# Editing a nanobody against a DUF6875 protein

The target was a DUF6875 domain-containing protein from Burkholderiaceae: MAMRPTQSEPLSFEEASVSKDLAKVISWIEHFLSNPHADLGRAGDVCPFARTAMLKQSFEFYLNHSESVQDLSRDIEMHMEQFHRSDTDHDIYRCRIVVPTHLEEAASAVEYVQKRLKPGFVERRLMVGQFYRGCEEPGLWNRHFRPLQSPVPLIAIRHMVPTDIAFLYNNERYTRTYLEEFGRRGHIALQQFEAAMETSK

The starting binder was a nanobody (VHH): QVQLQESGGGLVQPGGSLRLSCAASGDLDIIFITGWYRQSPGKQRELVATIDEDGIADHVYSVKGRFTISRENAKNAWYLQMNSLKPEDTGVYYCHANLFFGGESWGQGTQVTVSS

Folding the sequences together gives this model.
């Protein structure tokens, strides 16, 4: 099996804008993630960090040429380790976007890889997210909203932040890791999140 | 619940300076990322600057070198020092906070008018 070349450096915004797939991703970040939405269920942007991440140029764009789910999974593990080791500033806005371009069923592939690798990401105080056109993951503030629908399938890698309690609270090991990272303020955030979920029933 | 209140707005000549302040009250332990936004007449609300709890600040290009955000965690307050003010800086300035569980809070706004 021939070794597939791995892109060693992220594409700049200018370089990414000439890629058909990455141009769609950048437009989606600018026009969807970085803006309010009528169905969001709260005030503010769909992703409260995306606008600032764009302003800081903290997005890292990668095209992935893997032709199997297994190769994609291995490559995302390599991204995880590299992202973790290269954390010099702990920039909470740093977000690595990996777009698979050579998979026939990329949506199911990114879904599978995210689920398989999430425990390893959380252990490293990182988050891994899956996005694709038909993603059914509901919005926190409106269960009919689908915030993880992107124009092309992709994996997002970033630092764990206090707001991630929403994605961690239902797993005892993830919650323990979260609380170890954020301490007393994490405990307060968990209590408030649980109270907010109770009132939204 | 976090309540935010701006102060320090006003009328100033071009080239002048103002210092905006944001005071937070309520559940202060859950304040995470803080910042300032503004809304100019006829435009959408836009980011001006952010600062995190470790003091790492970022400013939009149009205000770099002229505005400085700062944060006093002990007082749960943050500030925007605005120097070399221009007429295009005129607008309503809002302080903003992201909260640990994903919510956010906004102040009511303070008017800044830069008039020649």
């Amino acid at each position: 099996m021939a070794m597939r070349p791995t892109q060693s450096e992220p594409l700049s915004f200018e370089e990414a804008s000439v890629s058909k797939d990455l141009a769609k991703v950048i437009s989606w970040i600018e026009h969807f993630l970085s803006n309010p939405h009528a169905d969001l269920g709260r005030a503010g942007d769909v992703c409260p960090f995306a606008r600032t991440a764009m302003l800081k140029q903290s997005f890292e764009f990668y095209l992935n040429h893997s032709e199997s789910v297994q190769d994609l999974s291995r490559d995302i593990e390599m991204h995880m380790e590299q992202f973790h080791r290269s954390d010099t500033d702990h920039d909470i806005y740093r977000c690595r976007i990996v777009v698979p371009t050579h998979l026939e069923e990329a949506a199911s592939a990114v879904e599978y890889v995210q689920k398989r690798l999430k425990p390893g990401f959380v252990e490293r105080r990182l988050m891994v997210g899956q996005f694709y056109r038909g993603c059914e993951e509901p919005g926190l503030w409106n269960r009919h909203f689908r915030p993880l629908q992107s124009p092309v399938p992709l994996i997002a890698i970033r630092h764990m932040v206090p707001t991630d309690i929403a994605f961690l609270y239902n797993n005892e090991r993830y919650t323990r890791t979260y609380l170890e990272e954020f301490g007393r303020r994490g405990h307060i955030a968990l209590q408030q999140f649980e109270a907010a979920m109770e009132t939204s029933k | 619940q976090v309540q935010l209140q701006e102060s320090g707005g006003g009328l100033v000549q071009p080239g002048g300076s103002l210092r905006l302040s944001c005071a937070a009250s309520g559940d202060l332990d859950i304040i995470f990322i803080t910042g300032w936004y503004r809304q100019s007449p006829g435009k959408q609300r836009e980011l001006v600057a952010t600062i995190d709890e470790d003091g790492i600040a970022d400013h939009v290009y149009s205000v770099k070198g002229r505005f400085t955000i700062s944060r006093e965690n002990a007082k749960n307050a943050w500030y925007l020092q605005m120097n070399s003010l221009k007429p295009e800086d005129t607008g309503v300035y809002y302080c903003h906070a992201n909260l640990f569980f994903g919510g956010e809070s906004w102040g009511q706004g303070t008017q800044v008018t830069v008039s020649s």

The target site was largely helical. It offered nonpolar surface around Phe49, Ile92 and Tyr93, and around Trp141, Ile165 and Phe193, alongside the positive charges of Lys56, Arg184 and Arg185. The starting nanobody could not be placed reliably on the target.

All structures and binding outcomes here were predicted rather than measured. Numbering runs sequentially along each chain and follows no antibody scheme.

## Trial 1: Phe32→Leu and Phe100→Leu

Two binder rings, in CDR1 and CDR3, became smaller aliphatic side chains; neither had assignable contacts. The pair was expected to reduce affinity relative to the start and was dropped. Placement remained uncertain, leaving no structural explanation.

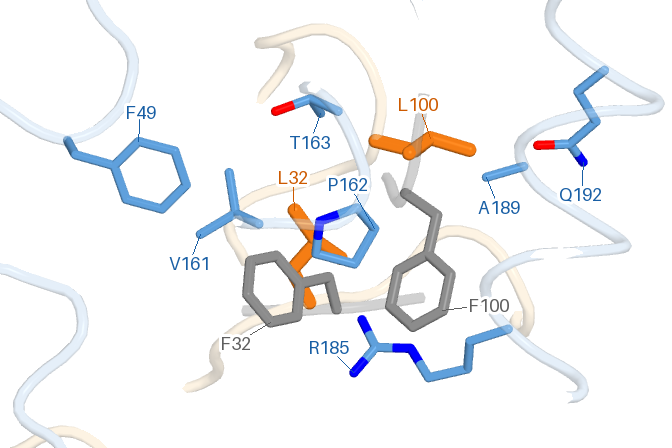
Phe32→Leu and Phe100→Leu near target Phe49, Pro162 and Ala189, with old side chains gray, new ones orange and target residues blue. Only one of the repeated predictions is pictured each time, with dashes for its possible hydrogen bonds; the discussion ignores those that don't recur across predictions.

## Trial 2: Asn98→Asp

In CDR3, an amide with no known partners became an acid of similar shape. This variant was expected to be a weaker binder than the start, which was retained. Neither had a dependable orientation, so contacts could not explain the loss.

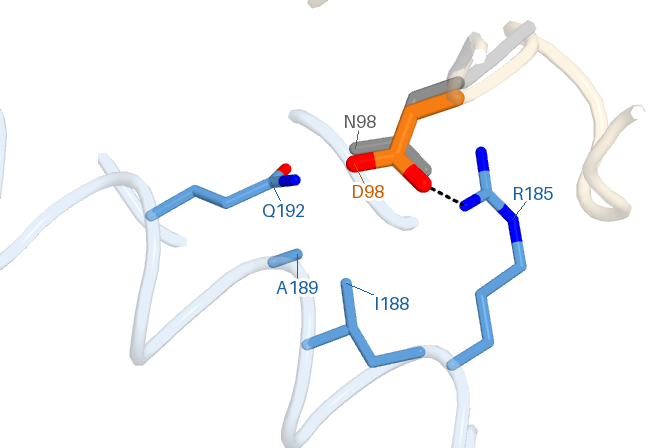
Asn98→Asp near target Arg185, Ile188 and Gln192, with the old binder superimposed on the new pose.

## Trial 3: Glu53→Tyr

An aromatic ring replaced a CDR2 acid whose contacts were likewise unknown. The edit was expected to enhance affinity greatly and was carried forward.

The nanobody now settled into a defined position. Its Tyr53 lay against target Ile92, Val161, Pro162 and Arg185, with a backbone hydrogen bond to that arginine. A ring probably suited these nonpolar residues and the arginine's long stem better than a carboxylate, which is costly to shield from water.

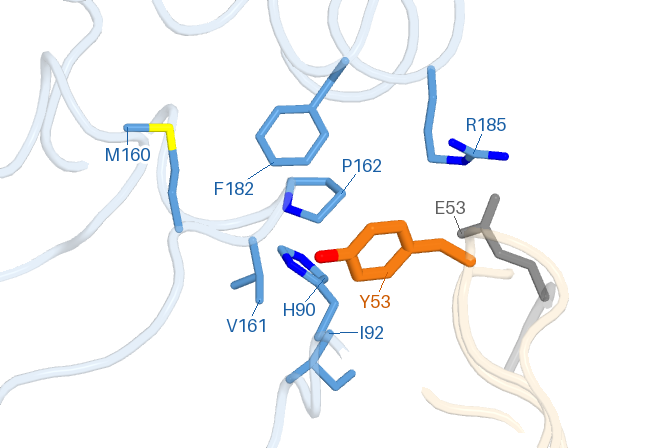
Glu53→Tyr among target Ile92, Val161, Pro162 and Arg185.

## Trial 4: Gly103→Ile

Gly103 in CDR3, which only grazed target Arg42 and Ala43, received a branched side chain. The result was expected to be a much weaker binder than the best design so far and was discarded.

The defined placement disappeared. Isoleucine may have crowded the target loop or prevented a backbone turn available to glycine.

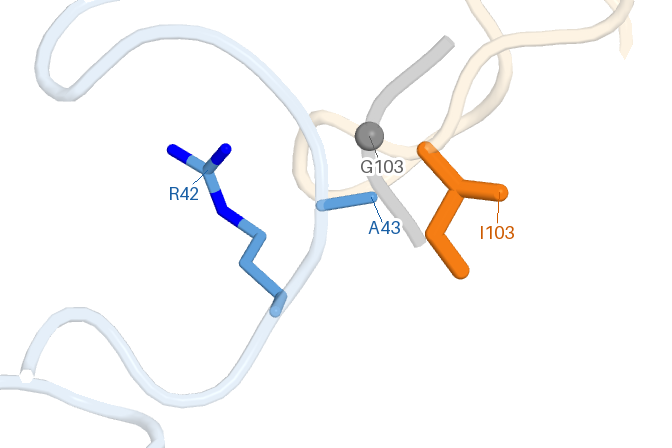
Gly103→Ile beside target Arg42 and Ala43.

## Trial 5: Phe101→Leu

Before this CDR3 edit, Phe101 nestled among target Trp141, Thr163, Ile165, Gln192 and Phe193. Leucine was expected to reduce affinity sharply, so phenylalanine stayed.

No reliable complex emerged. Hydrophobicity alone was apparently insufficient, and this partly aromatic pocket probably needed a broad, flat ring to fill it.

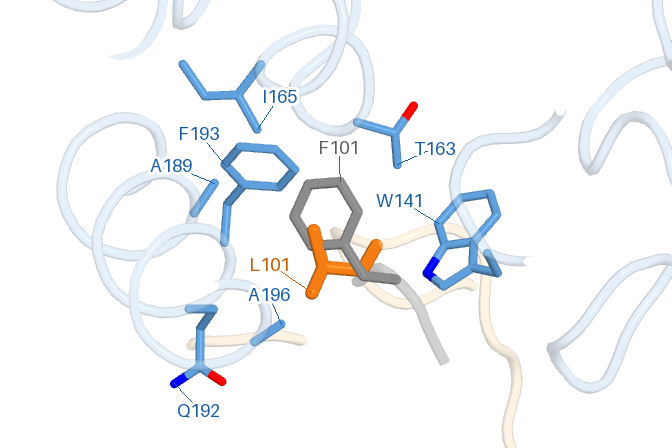
Phe101→Leu among target Trp141, Ile165, Gln192 and Phe193.

## Trial 6: Phe32→Tyr, Asp58→Leu, Phe100→Ser and Gly102→Tyr

Binder Phe32 had touched target Phe49 and Thr163, while Asp58 in CDR2 formed a salt bridge with target Lys56. In CDR3, Phe100 met target Pro162, Thr163, Ala189 and Gln192, and Gly102 had no consistent partner. Together the edits were expected to give a far weaker binder, and none was kept.

The binding position became uncertain. Serine may have surrendered useful nonpolar contact, but no edit could be singled out.

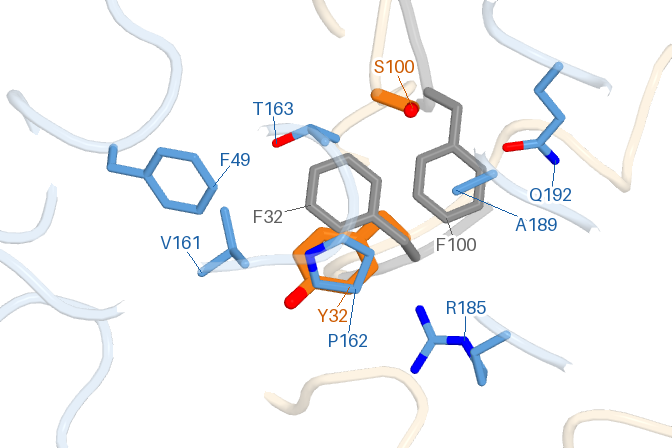
Phe32→Tyr and Phe100→Ser near target Phe49, Pro162, Thr163 and Ala189.

## Trial 7: Ile33→Leu

Ile33 in CDR1, which rested against target Phe49, was exchanged for its isomer. The edit was expected to reduce affinity substantially and was rejected.

The nanobody could no longer be placed with confidence. Since size and hydrophobicity hardly changed, isoleucine's branch near the backbone may have mattered for fit or loop shape.

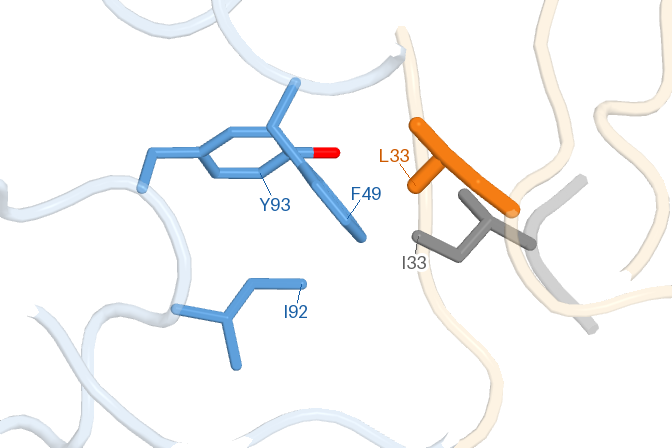
Ile33→Leu beside target Phe49, Ile92 and Tyr93.

## Trial 8: Asp58→Ala, Phe100→Leu, Gly102→Arg and Glu104→Asp

Binder Asp58 had paired with target Lys56, and binder Phe100 had covered target Pro162, Thr163, Ala189 and Gln192. Further along CDR3, Gly102 lacked a steady partner and Glu104 sat near the like charge of target Asp45. The combination was expected to enhance affinity and became the best design so far.

The nanobody shifted. Its Ala58 still touched target Lys56 without the salt bridge, Leu100 retained target Ala189 and Gln192, Arg102 hydrogen-bonded to that glutamine, and Asp104 made no lasting contact. Elsewhere, binder Asp29 gained a salt bridge to target Arg184 and contact with Ile188, and framework Val60 reached target Leu55. Binder Tyr53 left target Ile92, Val161 and Pro162.

The new polar links may have outweighed the losses, though the credit belonged to the group. Leu100 had also appeared in the unfavorable pair of trial 1.

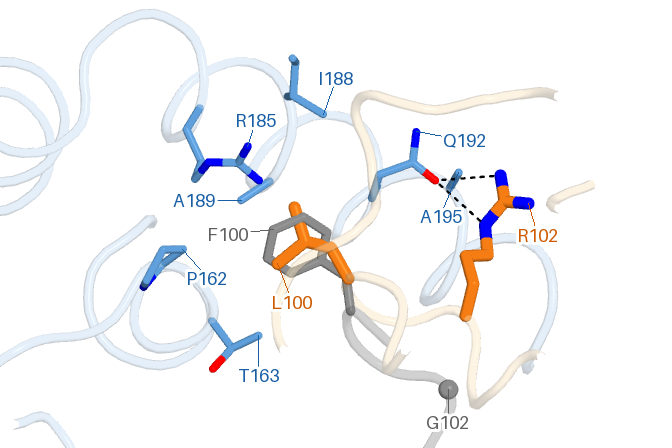
Phe100→Leu and Gly102→Arg near target Pro162, Ala189 and Gln192.

## Trial 9: Phe32→Asp and Asp54→Leu

Binder Phe32 now lay against target Phe49 and Pro162, whereas Asp54 in CDR2 had no regular contact. With both replaced, the nanobody was expected to be a stronger binder, and both edits were kept.

Asp32 formed a salt bridge with target Arg185, and Leu54 met target Ile92. Binder Ile33 also reached target Pro48, framework Leu47 touched target Arg51, and binder Thr50 hydrogen-bonded to target Thr52. Pairing an acid with arginine and a hydrocarbon with isoleucine plausibly helped, although their shares were not separated.

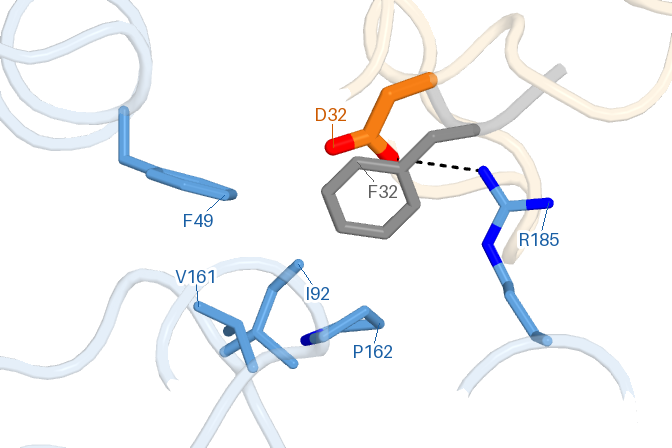
Phe32→Asp near target Phe49, Pro162 and Arg185.

## Trial 10: Asp104→Glu

Binder Asp104, by now touching target Ala43, reverted to the original glutamate. This was expected to enhance affinity, giving a new best design so far.

Glu104 spanned target Ala43 and Gly44, while binder Ile33 traded target Pro48 for Tyr93. The extra methylene probably improved reach along the loop in the shifted pose. That suggested the shortening in trial 8 had not driven the gain there.

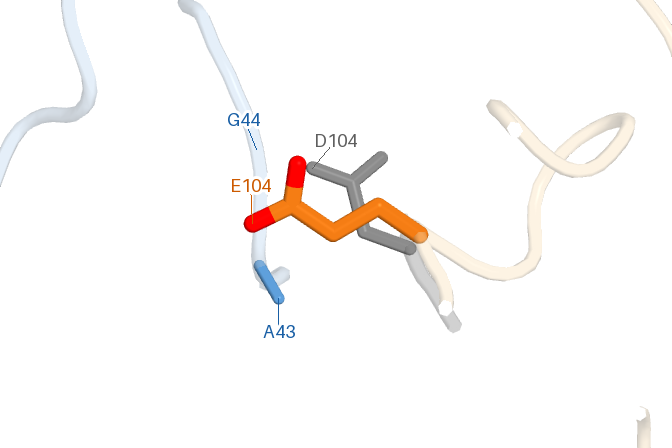
Asp104→Glu beside target Ala43 and Gly44.

## Trial 11: Asp29→Tyr, Ile33→Asn, Tyr53→Trp and Leu100→Ala

In CDR1, Asp29 had bridged to target Arg184 and touched Ile188, and Ile33 had met target Phe49 and Tyr93. Binder Tyr53 and Leu100 rested on target Arg185 and Ala189, respectively. These edits were expected to reduce affinity greatly and were abandoned.

Tyr29 touched target Gln192, Asn33 hydrogen-bonded to target Tyr93, and Ala100 merely brushed target Thr163. Trp53 spread across target Phe49, Ile92, Pro162 and Arg185. Binder Ile31 and Phe101 lost their backbone hydrogen bonds to target Arg185 and Trp141, and Phe101 also left target Leu140. The tryptophan's wider coverage apparently could not offset the lost salt bridge, hydrogen bonds and nonpolar contacts, though no single edit could be blamed.

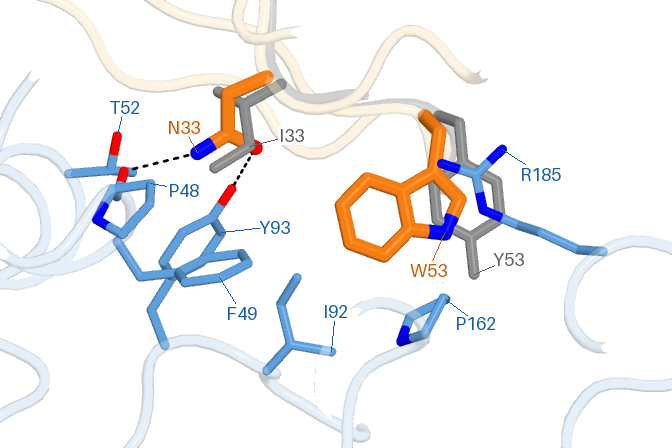
Tyr53→Trp and Ile33→Asn among target Phe49, Ile92, Tyr93 and Arg185.

## Trial 12: Phe101→Arg

Binder Phe101 was enclosed by target Leu140, Trp141, Thr163, Ile165, Ala166, Ala189, Gln192 and Phe193, with a backbone hydrogen bond to Trp141. The arginine variant was expected to be a far weaker binder and was set aside.

It had no dependable placement. A charge was probably costly to bury in this mostly nonpolar pocket, and arginine, like leucine earlier, lacked the phenyl ring's shape.

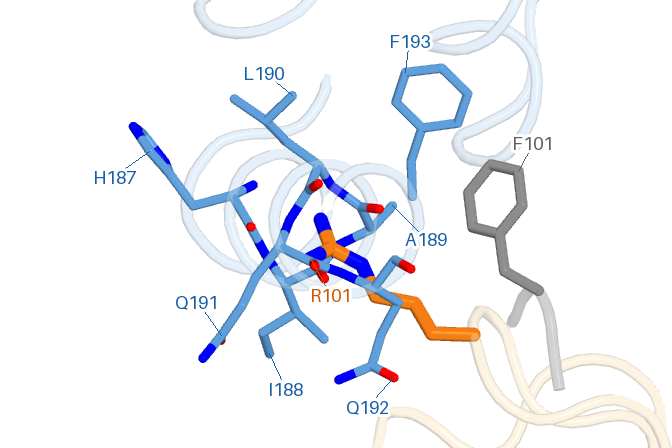
Phe101→Arg near target Ala189, Gln192 and Phe193, with the variant superimposed on the earlier design's pose.

## Trial 13: Leu54→Asn and Gly103→Arg

Binder Leu54 had leaned on target Ile92, and binder Gly103 had skimmed target Arg42 and Ala43. Changing both was expected to reduce affinity steeply, so neither edit survived.

The interface became unresolved. Asparagine may have suited the nonpolar neighbor poorly, while arginine added bulk and like charge near target Arg42. The latter echoed the apparent intolerance of bulk in trial 4, but was not tested alone.

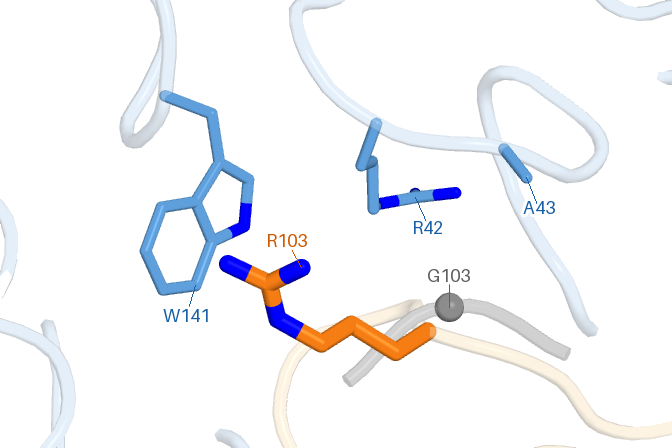
Gly103→Arg near target Arg42, Ala43 and Trp141.

## Trial 14: Tyr53→Gln

A flexible amide replaced the binder ring lying along target Arg185. This design was expected to be a weaker binder, and tyrosine remained.

Gln53 touched and hydrogen-bonded to that arginine, and binder Asp29 added a backbone hydrogen bond to it. However, binder Leu54 lost target Ile92, and binder Phe101 lost its backbone bond to target Trp141. The ring may have helped seat the wider interface in a way that neither glutamine nor the original glutamate could.

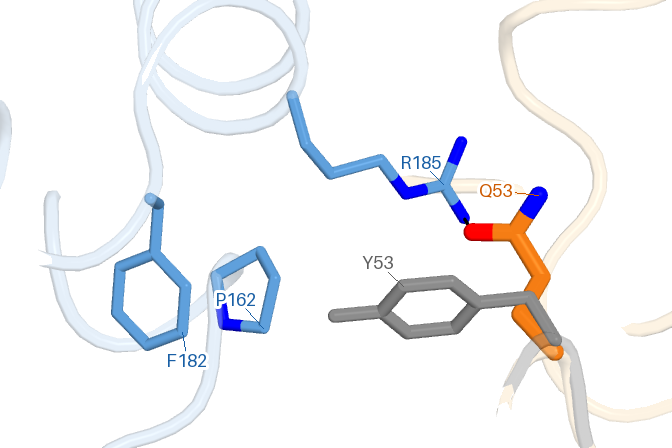
Tyr53→Gln beside target Pro162, Phe182 and Arg185.

## Trial 15: Asn98→Trp and Arg102→Tyr

In CDR3, Asn98 had touched target Pro48, and Arg102 had hydrogen-bonded to target Gln192. The two aromatic replacements were expected to reduce affinity and were not adopted.

Trp98 covered target Gly44, Asp45 and Pro48. Tyr102 hydrogen-bonded to target Gln192 and to the backbone at Gln192 and Ala196, also resting against that alanine. Binder Leu47 and Asp52 reached target Thr52 and Ile92, respectively, and binder Thr50 switched its hydrogen bond from target Thr52 to Tyr93. Meanwhile, binder Asp29 lost its salt bridge to target Arg184, and binder Ile33 left target Tyr93. Those losses may have outweighed the additions, with neither edit's role isolated.

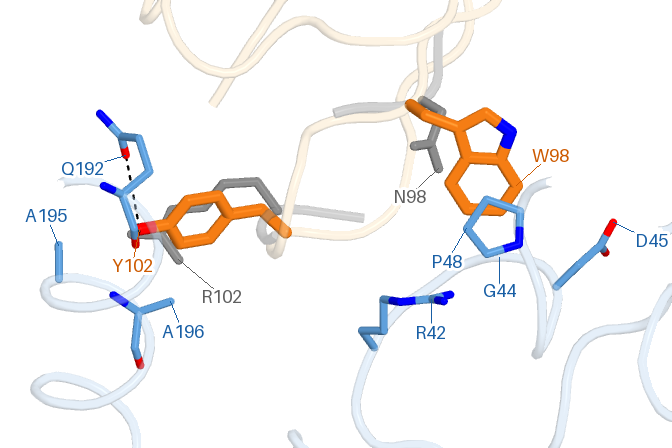
Asn98→Trp and Arg102→Tyr near target Gly44, Pro48, Gln192 and Ala196.

## The final design

The overall best design came from trial 10: QVQLQESGGGLVQPGGSLRLSCAASGDLDIIDITGWYRQSPGKQRELVATIDYLGIAAHVYSVKGRFTISRENAKNAWYLQMNSLKPEDTGVYYCHANLLFRGESWGQGTQVTVSS

It carried Phe32→Asp, Glu53→Tyr, Asp54→Leu, Asp58→Ala, Phe100→Leu and Gly102→Arg. Its interface was confidently modelled, and it was expected to be a much stronger binder than the start.

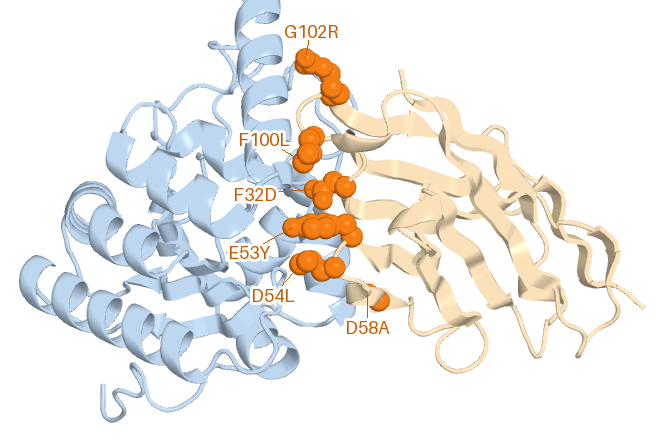
The final complex, with the target pale blue, the binder pale orange and side chains differing from the start as orange spheres.

## What this target wanted from a binder

The predictions favored two binder rings: Phe101 in the pocket lined by target Trp141, Ile165 and Phe193, and Tyr53 against target Arg185. Single edits also supported the branched Ile33 against target Phe49, the tiny Gly103 beside target Arg42, and the longer acid Glu104 along target Ala43 and Gly44.

Grouped edits gave less direct support to binder acids at 29 and 32, facing target Arg184 and Arg185, and to leucines at 54 and 100, against target Ile92 and Ala189. The same held for binder Arg102 as a hydrogen-bond donor to target Gln192.

The predictions disfavored leucine or arginine at binder position 101, bulk at 103, altered branching at 33, and glutamate or glutamine at 53. Extra local contacts did not improve predicted affinity in variants that lost the salt bridge to target Arg184 or the backbone hydrogen bond to target Trp141.